Scientist: The target is a putative Se/S carrier protein-like domain-containing protein from Clostridia: MTILAVFRSRAQCMDYAGRLYKYGVAAQTVSAPKEAHIGCGLCVRFDSAAFVRAQAVLRLGRYSAFKGFYKMEYRNGRPVVAPYSAVYGG

The starting nanobody, numbered sequentially along its chain, is: QVQLVESGGGLVQAGGSLRLSCAASGNISGIKVMGWYRQTPGSQRELVATILGLKGSYAGNTNYVDSVKGRFTISGDNAKNTVYLQMSSLKPEDTAVYYCNLLVSGKRPNEAYNYWGQGTQVTVSS

Structure prediction before any mutation:
């Protein structure tokens, strides 16, 4: 399952992707899908197997422009996104 | 400052079980994420399982790569600063060097440290 981390800041998005890579999470910066209705450019894509680690990295960086995590799947060849929340303590 | 020591690897027949241990020593404070990675020759290390913290409000937050779900269980003992990987129903495809990893926050904002163990070989014979 694919997870998107969405930011209102291109700079914070790119910084987050770089830290994910540094800390052992394979991630890519990608254009936000229109279906997410976010109205802005970049997000970070990674596999849900890394979600616990990705959340920890997010908190370490204190990203003020972070908007949320979303899950992405395809239905009939079209991307469908929905908010993704899992309990992250701390 | 922080040292990770893995143990529990070895040779086992397909269908068998192994329990890997990773003991962390040194000064550990702040947010911590522990995990197991594995690597075969000629490939990049891949994430196998992660756990957020070892006890308390963080306990039980785990993720697994799909290929090991239902067969492997990551767990921790916060009192011993130790993480375990219980591996069951082992397959030849699980043969790899397994590395323990610890990610901890630093004292300053945006500061984090990533520690790796030396690795322990797991070999699954058919």

How does it sit?

Colleague: Mostly against a helical surface. Binder Tyr37 and Asn101 hydrogen-bond to target Arg53, while CDR3 rests on target Tyr23 and Leu60. All structures and binding effects here are computed estimates that would need checking by experiment.

Scientist: Binder Ala112, in CDR3, lies against target Tyr23. Would A112L be preferred over the starting design?

Colleague: No, the original is predicted to bind better. The candidate has no reliable pose, perhaps because leucine needs too much room.

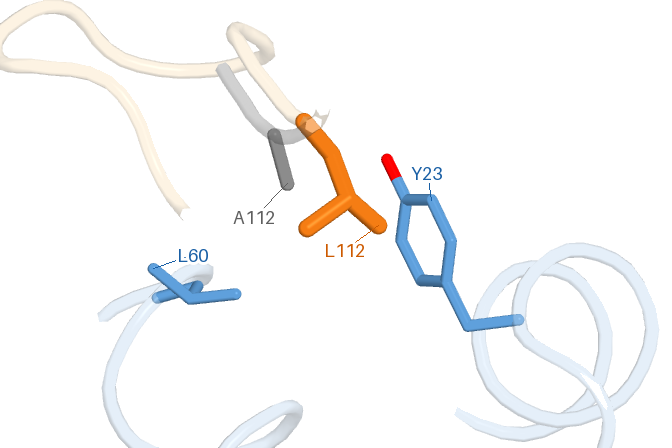
A112L overlaid near target Tyr23 and Leu60, with the old side chain gray, the new one orange and target residues blue. Each close-up shows one of several predicted models, with close polar atoms joined by dashes; the discussion ignores those that don't recur across predictions.

Scientist: Binder Leu103, also in CDR3, touches target Tyr23 and Arg53. What's L103W likely to do to binding?

Colleague: Likely little, so leucine stays. The nanobody docks differently, with tryptophan against target Gln55, Ala56, Arg59 and Tyr88, apparently trading one patch for a comparable one.

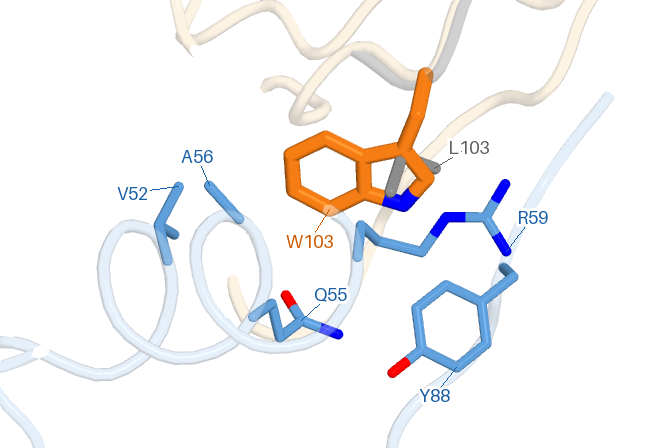
L103W overlaid near target Gln55, Arg59 and Tyr88.

Scientist: CDR3's Ser105 rests on target Leu60. If S105V were made, would binding suffer?

Colleague: No, predicted binding improves, making this the best design so far. Valine reaches target Ala56 as well as Leu60, and these nonpolar neighbors probably suit it better than a hydroxyl. Binder Asn114 also gains a hydrogen bond to target Arg53.

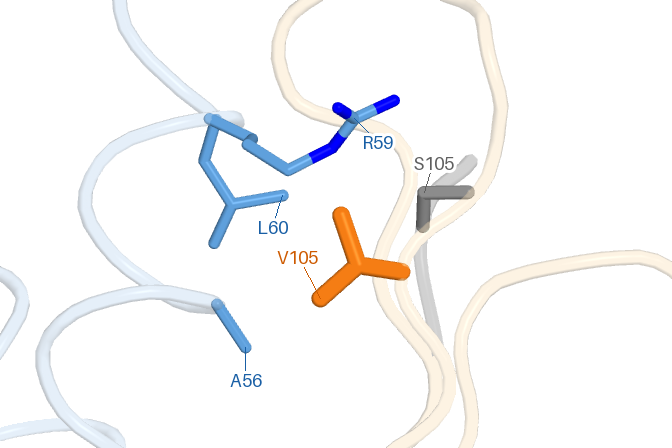
S105V beside target Ala56 and Leu60.

Scientist: CDR3's Pro109 only grazes target Leu60 and Arg62. Would P109A be preferred?

Colleague: No, proline is predicted to bind better. Alanine grazes the same residues, so the contacts don't explain the loss.

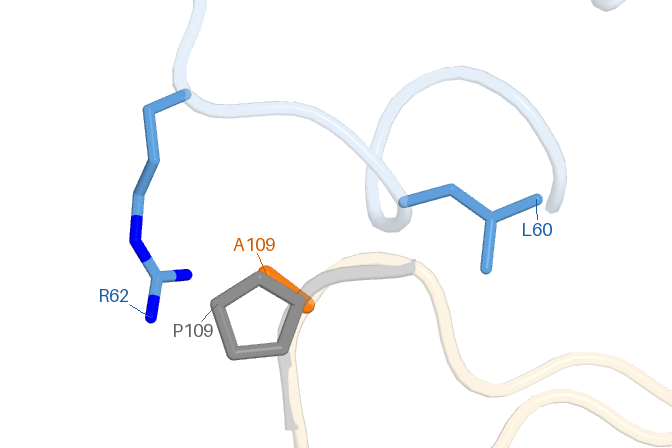
P109A near target Leu60 and Arg62.

Scientist: CDR1's Val33 touches target Val52 and Arg53, CDR2's Thr50 hydrogen-bonds to target Ala49's backbone, and binder Val105 meets target Ala56 and Leu60. What's V33I+T50I+V105Q likely to do?

Colleague: Likely diminish binding sharply, with no dependable pose. Isoleucine lacks threonine's hydroxyl, and glutamine brings polarity to a nonpolar patch, but their effects can't be separated.

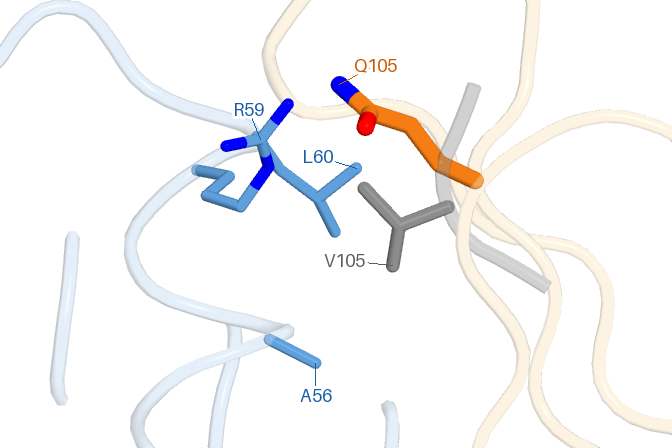
V105Q overlaid near target Ala56 and Leu60.

Scientist: Binder Leu103 touches target Tyr23 and Arg53, while binder Gly106 has no lasting contact and Pro109 hardly any. Would binding suffer with L103W+G106A+P109A?

Colleague: No, it's predicted to improve, and all three carry forward. The pose shifts: Trp103 covers target Tyr23, Val25 and Arg53, and the backbones of binder Ala106 and Ala109 hydrogen-bond to target Tyr23 and Lys22, respectively. Neither L103W nor P109A helps alone in earlier designs, so the loop may be settling as a unit.

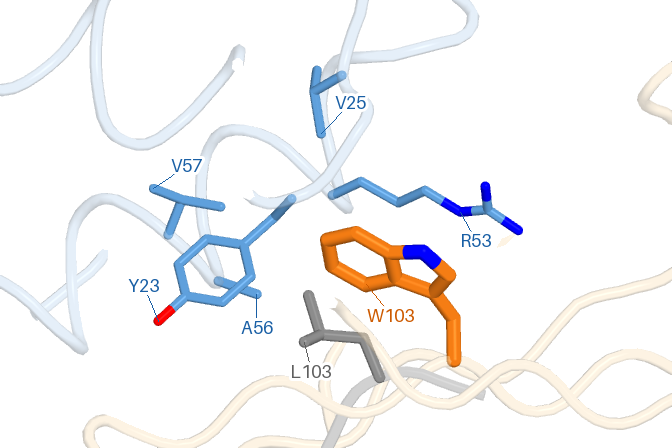
L103W beside target Tyr23, Val25 and Arg53.

Scientist: CDR1's Ile31 now lies on target Ala56, Arg59 and Leu60, and binder Thr50 on target Val52. With Trp103's contacts also in play, would I31Q+T50I+W103D be preferred?

Colleague: No, the best design so far is predicted to bind far better. No convincing pose emerges, possibly because glutamine and aspartate replace nonpolar surface with groups that are costly to bury.

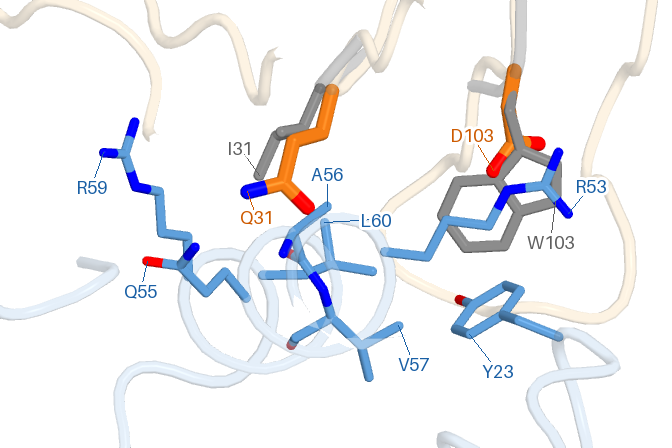
W103D and I31Q overlaid near target Tyr23, Arg53 and Leu60.

Scientist: CDR2's Ile51 brushes target Val52, and CDR3's Asn110 brushes target Lys22. Changing those and binder Ile31, on the target helix, what's I31F+I51F+N110H likely to do?

Colleague: Likely weaken binding greatly, leaving the pose uncertain. Either phenylalanine might crowd its surroundings, though no mutation is isolated.

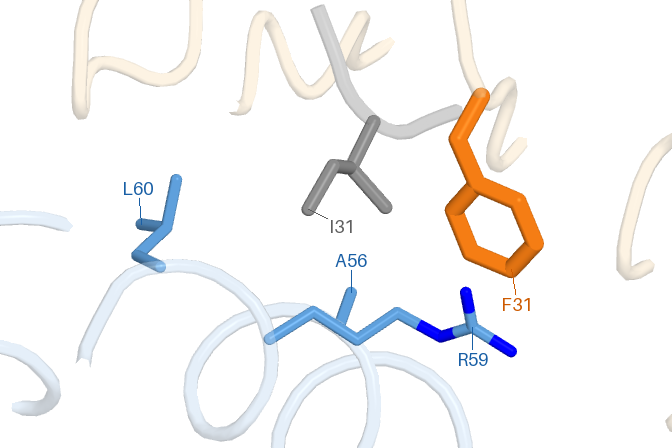
I31F near target Ala56, Arg59 and Leu60.

Scientist: Binder Ile31 and CDR2's Leu52 both touch target Ala56 and Arg59, and binder Ala109 bonds to target Lys22. Would binding suffer with I31G+L52K+A109G?

Colleague: Yes, badly, in the prediction, and no pose is trustworthy. Glycines remove side chains and may loosen the loops, while lysine could be repelled by target Arg59.

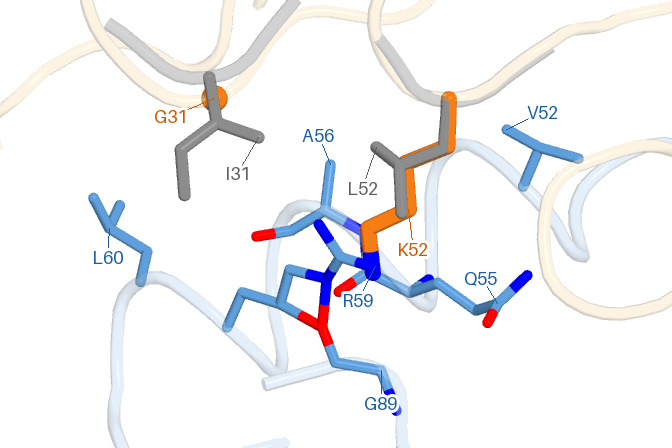
L52K and I31G overlaid near target Ala56 and Arg59.

Scientist: Binder Thr50 touches target Val52, binder Trp103 covers target Tyr23, Val25 and Arg53, and CDR3's Lys107 lies on target Leu60, near Arg62's like charge. Would T50R+W103Y+K107M be preferred?

Colleague: No, predicted binding is far weaker, in a different pose. Binder Arg50 bonds to the backbone of target Arg59 and Gly61 but sits near Arg59's positive charge. Binder Tyr103 moves to Arg59 too, and Met107 only skims target Val52. Losing the aromatic packing on target Tyr23 may matter.

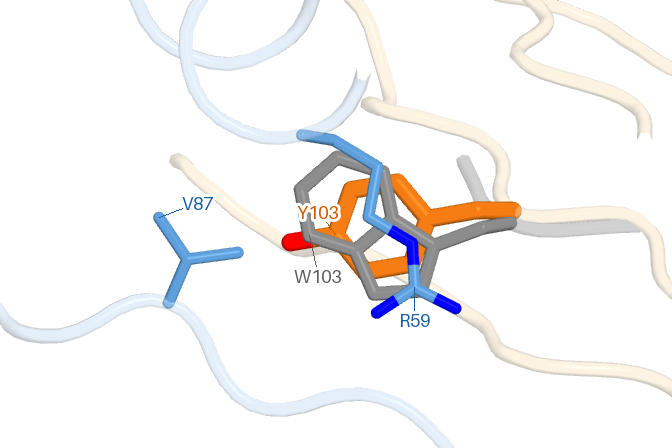
W103Y overlaid near target Arg59 and Val87.

Scientist: CDR2's Lys55 has no stable contact, binder Val105 touches target Tyr23, Ala56 and Leu60, and binder Asn110 brushes target Lys22. What's K55R+V105I+N110K likely to do?

Colleague: Likely enhance binding, so this becomes the best design so far. Ile105 keeps valine's contacts and adds target Val57, while binder Arg55 and Lys110 remain peripheral. Fuller hydrophobic packing is a plausible reason, though V105I isn't tested alone.

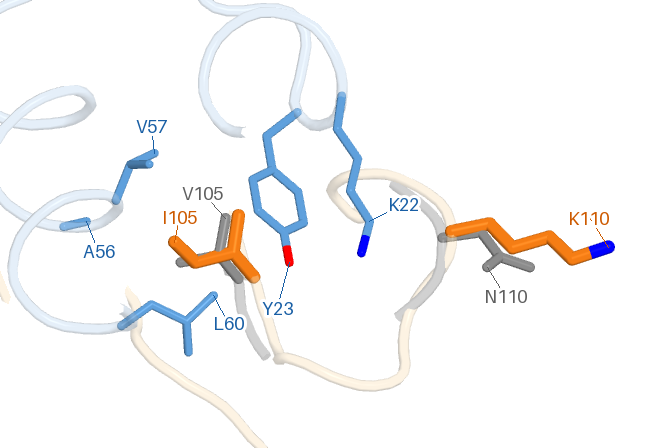
V105I and N110K near target Lys22, Val57 and Leu60.

Scientist: Binder Trp103 and Ile105 share target Tyr23, while Val104 between them makes no steady contact. Would binding suffer with W103E+V104L+I105L?

Colleague: Yes, a large loss is predicted, with no credible pose. Glutamate might pair with target Arg53, but it probably can't replace a broad ring, and leucine branches differently from isoleucine.

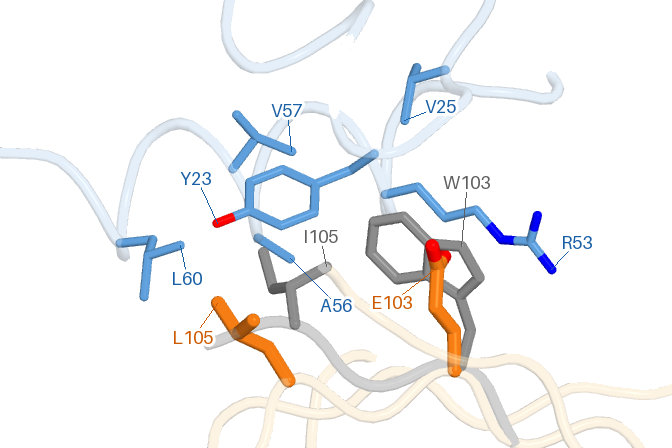
W103E and I105L overlaid near target Tyr23, Arg53 and Val57.

Scientist: Binder Val33 meets target Val52 and Arg53, binder Ile51 brushes that valine, and CDR2's Ala59 touches target Val87. Would V33L+I51T+A59I be preferred?

Colleague: No, the best design so far is strongly favored in the prediction. The candidate's placement is unresolved; added bulk at binder positions 33 or 59 may not fit.

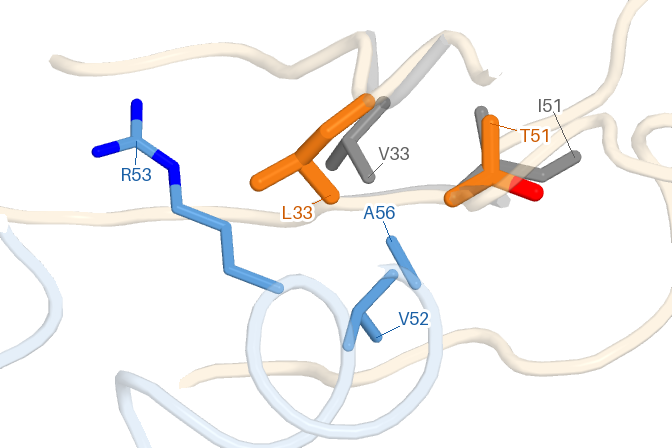
V33L and I51T overlaid near target Val52 and Arg53.

Scientist: Binder Thr50 rests on target Val52, binder Leu52 on target Ala56 and Arg59, and binder Ala112 on target Tyr23. What's T50S+L52E+A112S likely to do?

Colleague: Likely diminish binding. Glu52 forms a salt bridge with target Arg59, and Ser112 bonds to target Tyr23's backbone. But binder Ile31 loses target Ala56 and Arg59, and binder Tyr37 loses its bond to target Arg53, which may outweigh the gains.

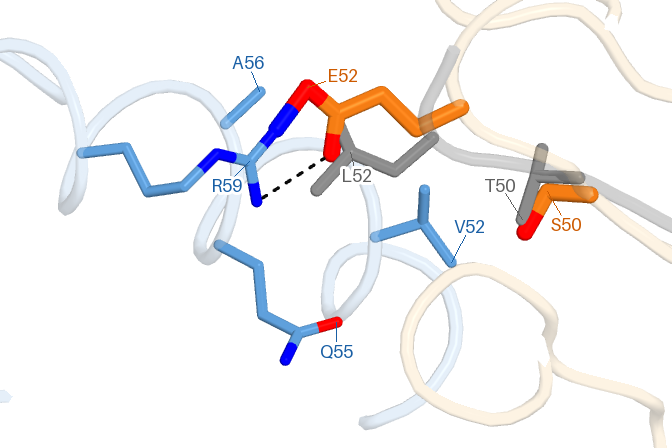
L52E and T50S beside target Val52 and Arg59.

Scientist: Binder Ala59 touches target Val87, binder Ile105 sits in the nonpolar patch around target Leu60, and binder Ala106 bonds to target Tyr23. Would binding suffer with A59L+I105R+A106R?

Colleague: Yes, severely, by prediction, and no pose is well defined. Long, charged arginines seem ill suited to a hydrophobic patch bordered by positive residues.

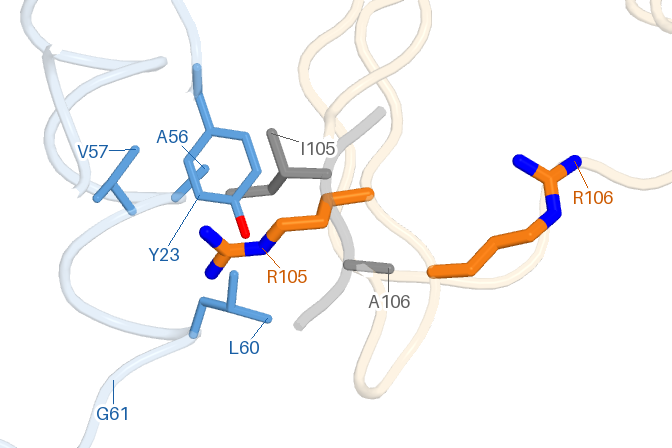
I105R and A106R overlaid near target Tyr23 and Leu60.

Scientist: Binder Thr50 touches target Val52, and binder Ala106 and Ala112 both engage target Tyr23. Would T50E+A106V+A112Y be preferred?

Colleague: No, predicted binding falls a long way. Glu50 gains a salt bridge to target Arg53, and Tyr112 touches target Tyr23 and Gly24. However, the backbone bonds from binder positions 106 and 109 disappear, suggesting that the larger side chains displace CDR3.

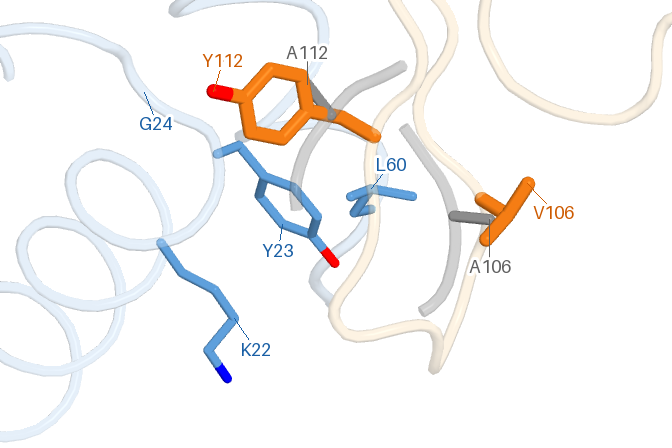
A112Y and A106V near target Tyr23 and Gly24.

Scientist: Binder Leu52 touches target Ala56 and Arg59, binder Ile105 spans target Tyr23, Ala56, Val57 and Leu60, and CDR3's Glu111 skims target Lys22 and Tyr23. What's L52I+I105A+E111N likely to do?

Colleague: Likely weaken binding greatly. Ile52 adds target Val52 and Gln55, and Asn111 stays marginal, but Ala105 no longer reaches target Ala56 or Val57. That gap may contribute, as may binder Ala109's lost bond to target Lys22.

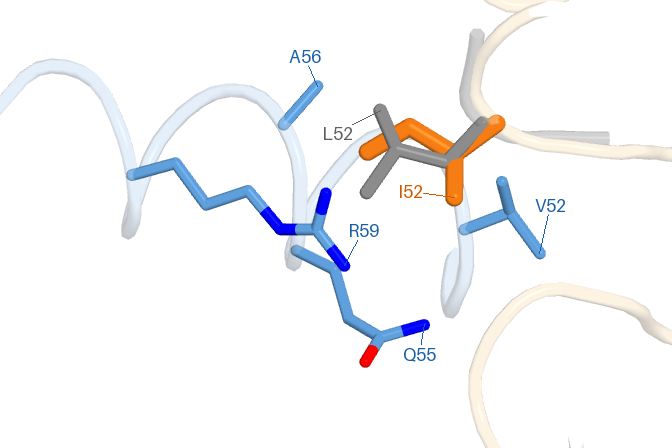
L52I beside target Val52, Gln55 and Arg59.

Scientist: Binder Trp103 covers target Tyr23, Val25 and Arg53. If W103Y alone were made, would binding suffer?

Colleague: Yes, the predicted loss is large. Tyrosine keeps target Arg53 and bonds to target Tyr23's backbone, but stops packing against Tyr23 and Val25. Binder Tyr37 and Ala106 lose their hydrogen bonds too. In this pose, tryptophan's broader ring seems to support the surrounding contacts.

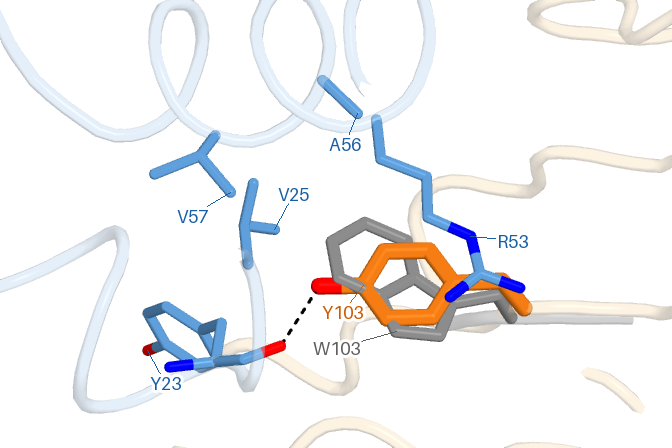
W103Y beside target Tyr23, Val25 and Arg53.

Scientist: Binder Leu52 lies on target Ala56 and Arg59. Would L52M be preferred?

Colleague: No, neither is predicted to bind better, so leucine stays. Methionine also reaches target Val52 and Gln55, but those extra contacts apparently add little.

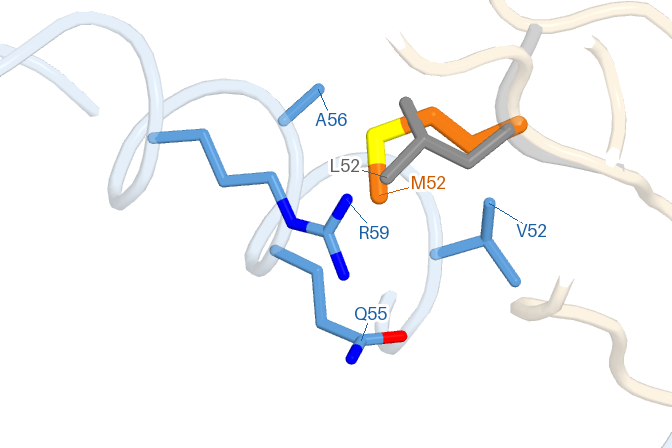
L52M beside target Val52, Gln55 and Arg59.

Scientist: Which design is best overall?

Colleague: The one carrying K55R+L103W+S105I+G106A+P109A+N110K. It has a confidently modelled interface and is predicted to bind far better than the start: QVQLVESGGGLVQAGGSLRLSCAASGNISGIKVMGWYRQTPGSQRELVATILGLRGSYAGNTNYVDSVKGRFTISGDNAKNTVYLQMSSLKPEDTAVYYCNLWVIAKRAKEAYNYWGQGTQVTVSS

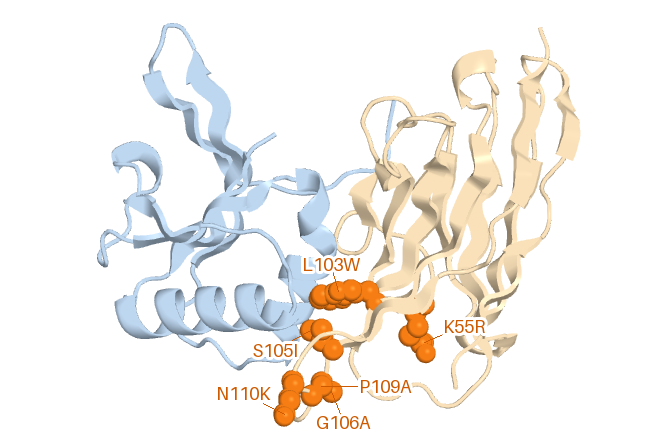
The final complex, with the target pale blue, the binder pale orange and changed side chains as orange spheres.

Scientist: What does this target want from a binder?

Colleague: The predictions favor tryptophan at binder position 103, across target Tyr23, Val25 and Arg53, and a beta-branched hydrophobic residue at 105, against target Ala56, Val57 and Leu60. They favor alanines at binder positions 106, 109 and 112, where CDR3 runs close to target Lys22 and Tyr23. Binder Ile31, Val33 and leucine or methionine at 52 cover the helix, while binder Tyr37 and Asn101 hydrogen-bond to target Arg53.

They disfavor a smaller ring at 103, extra bulk at 112, and trading nonpolar packing for charge, even when a salt bridge forms. That last lesson comes from combined mutations, so it is less certain for any single position.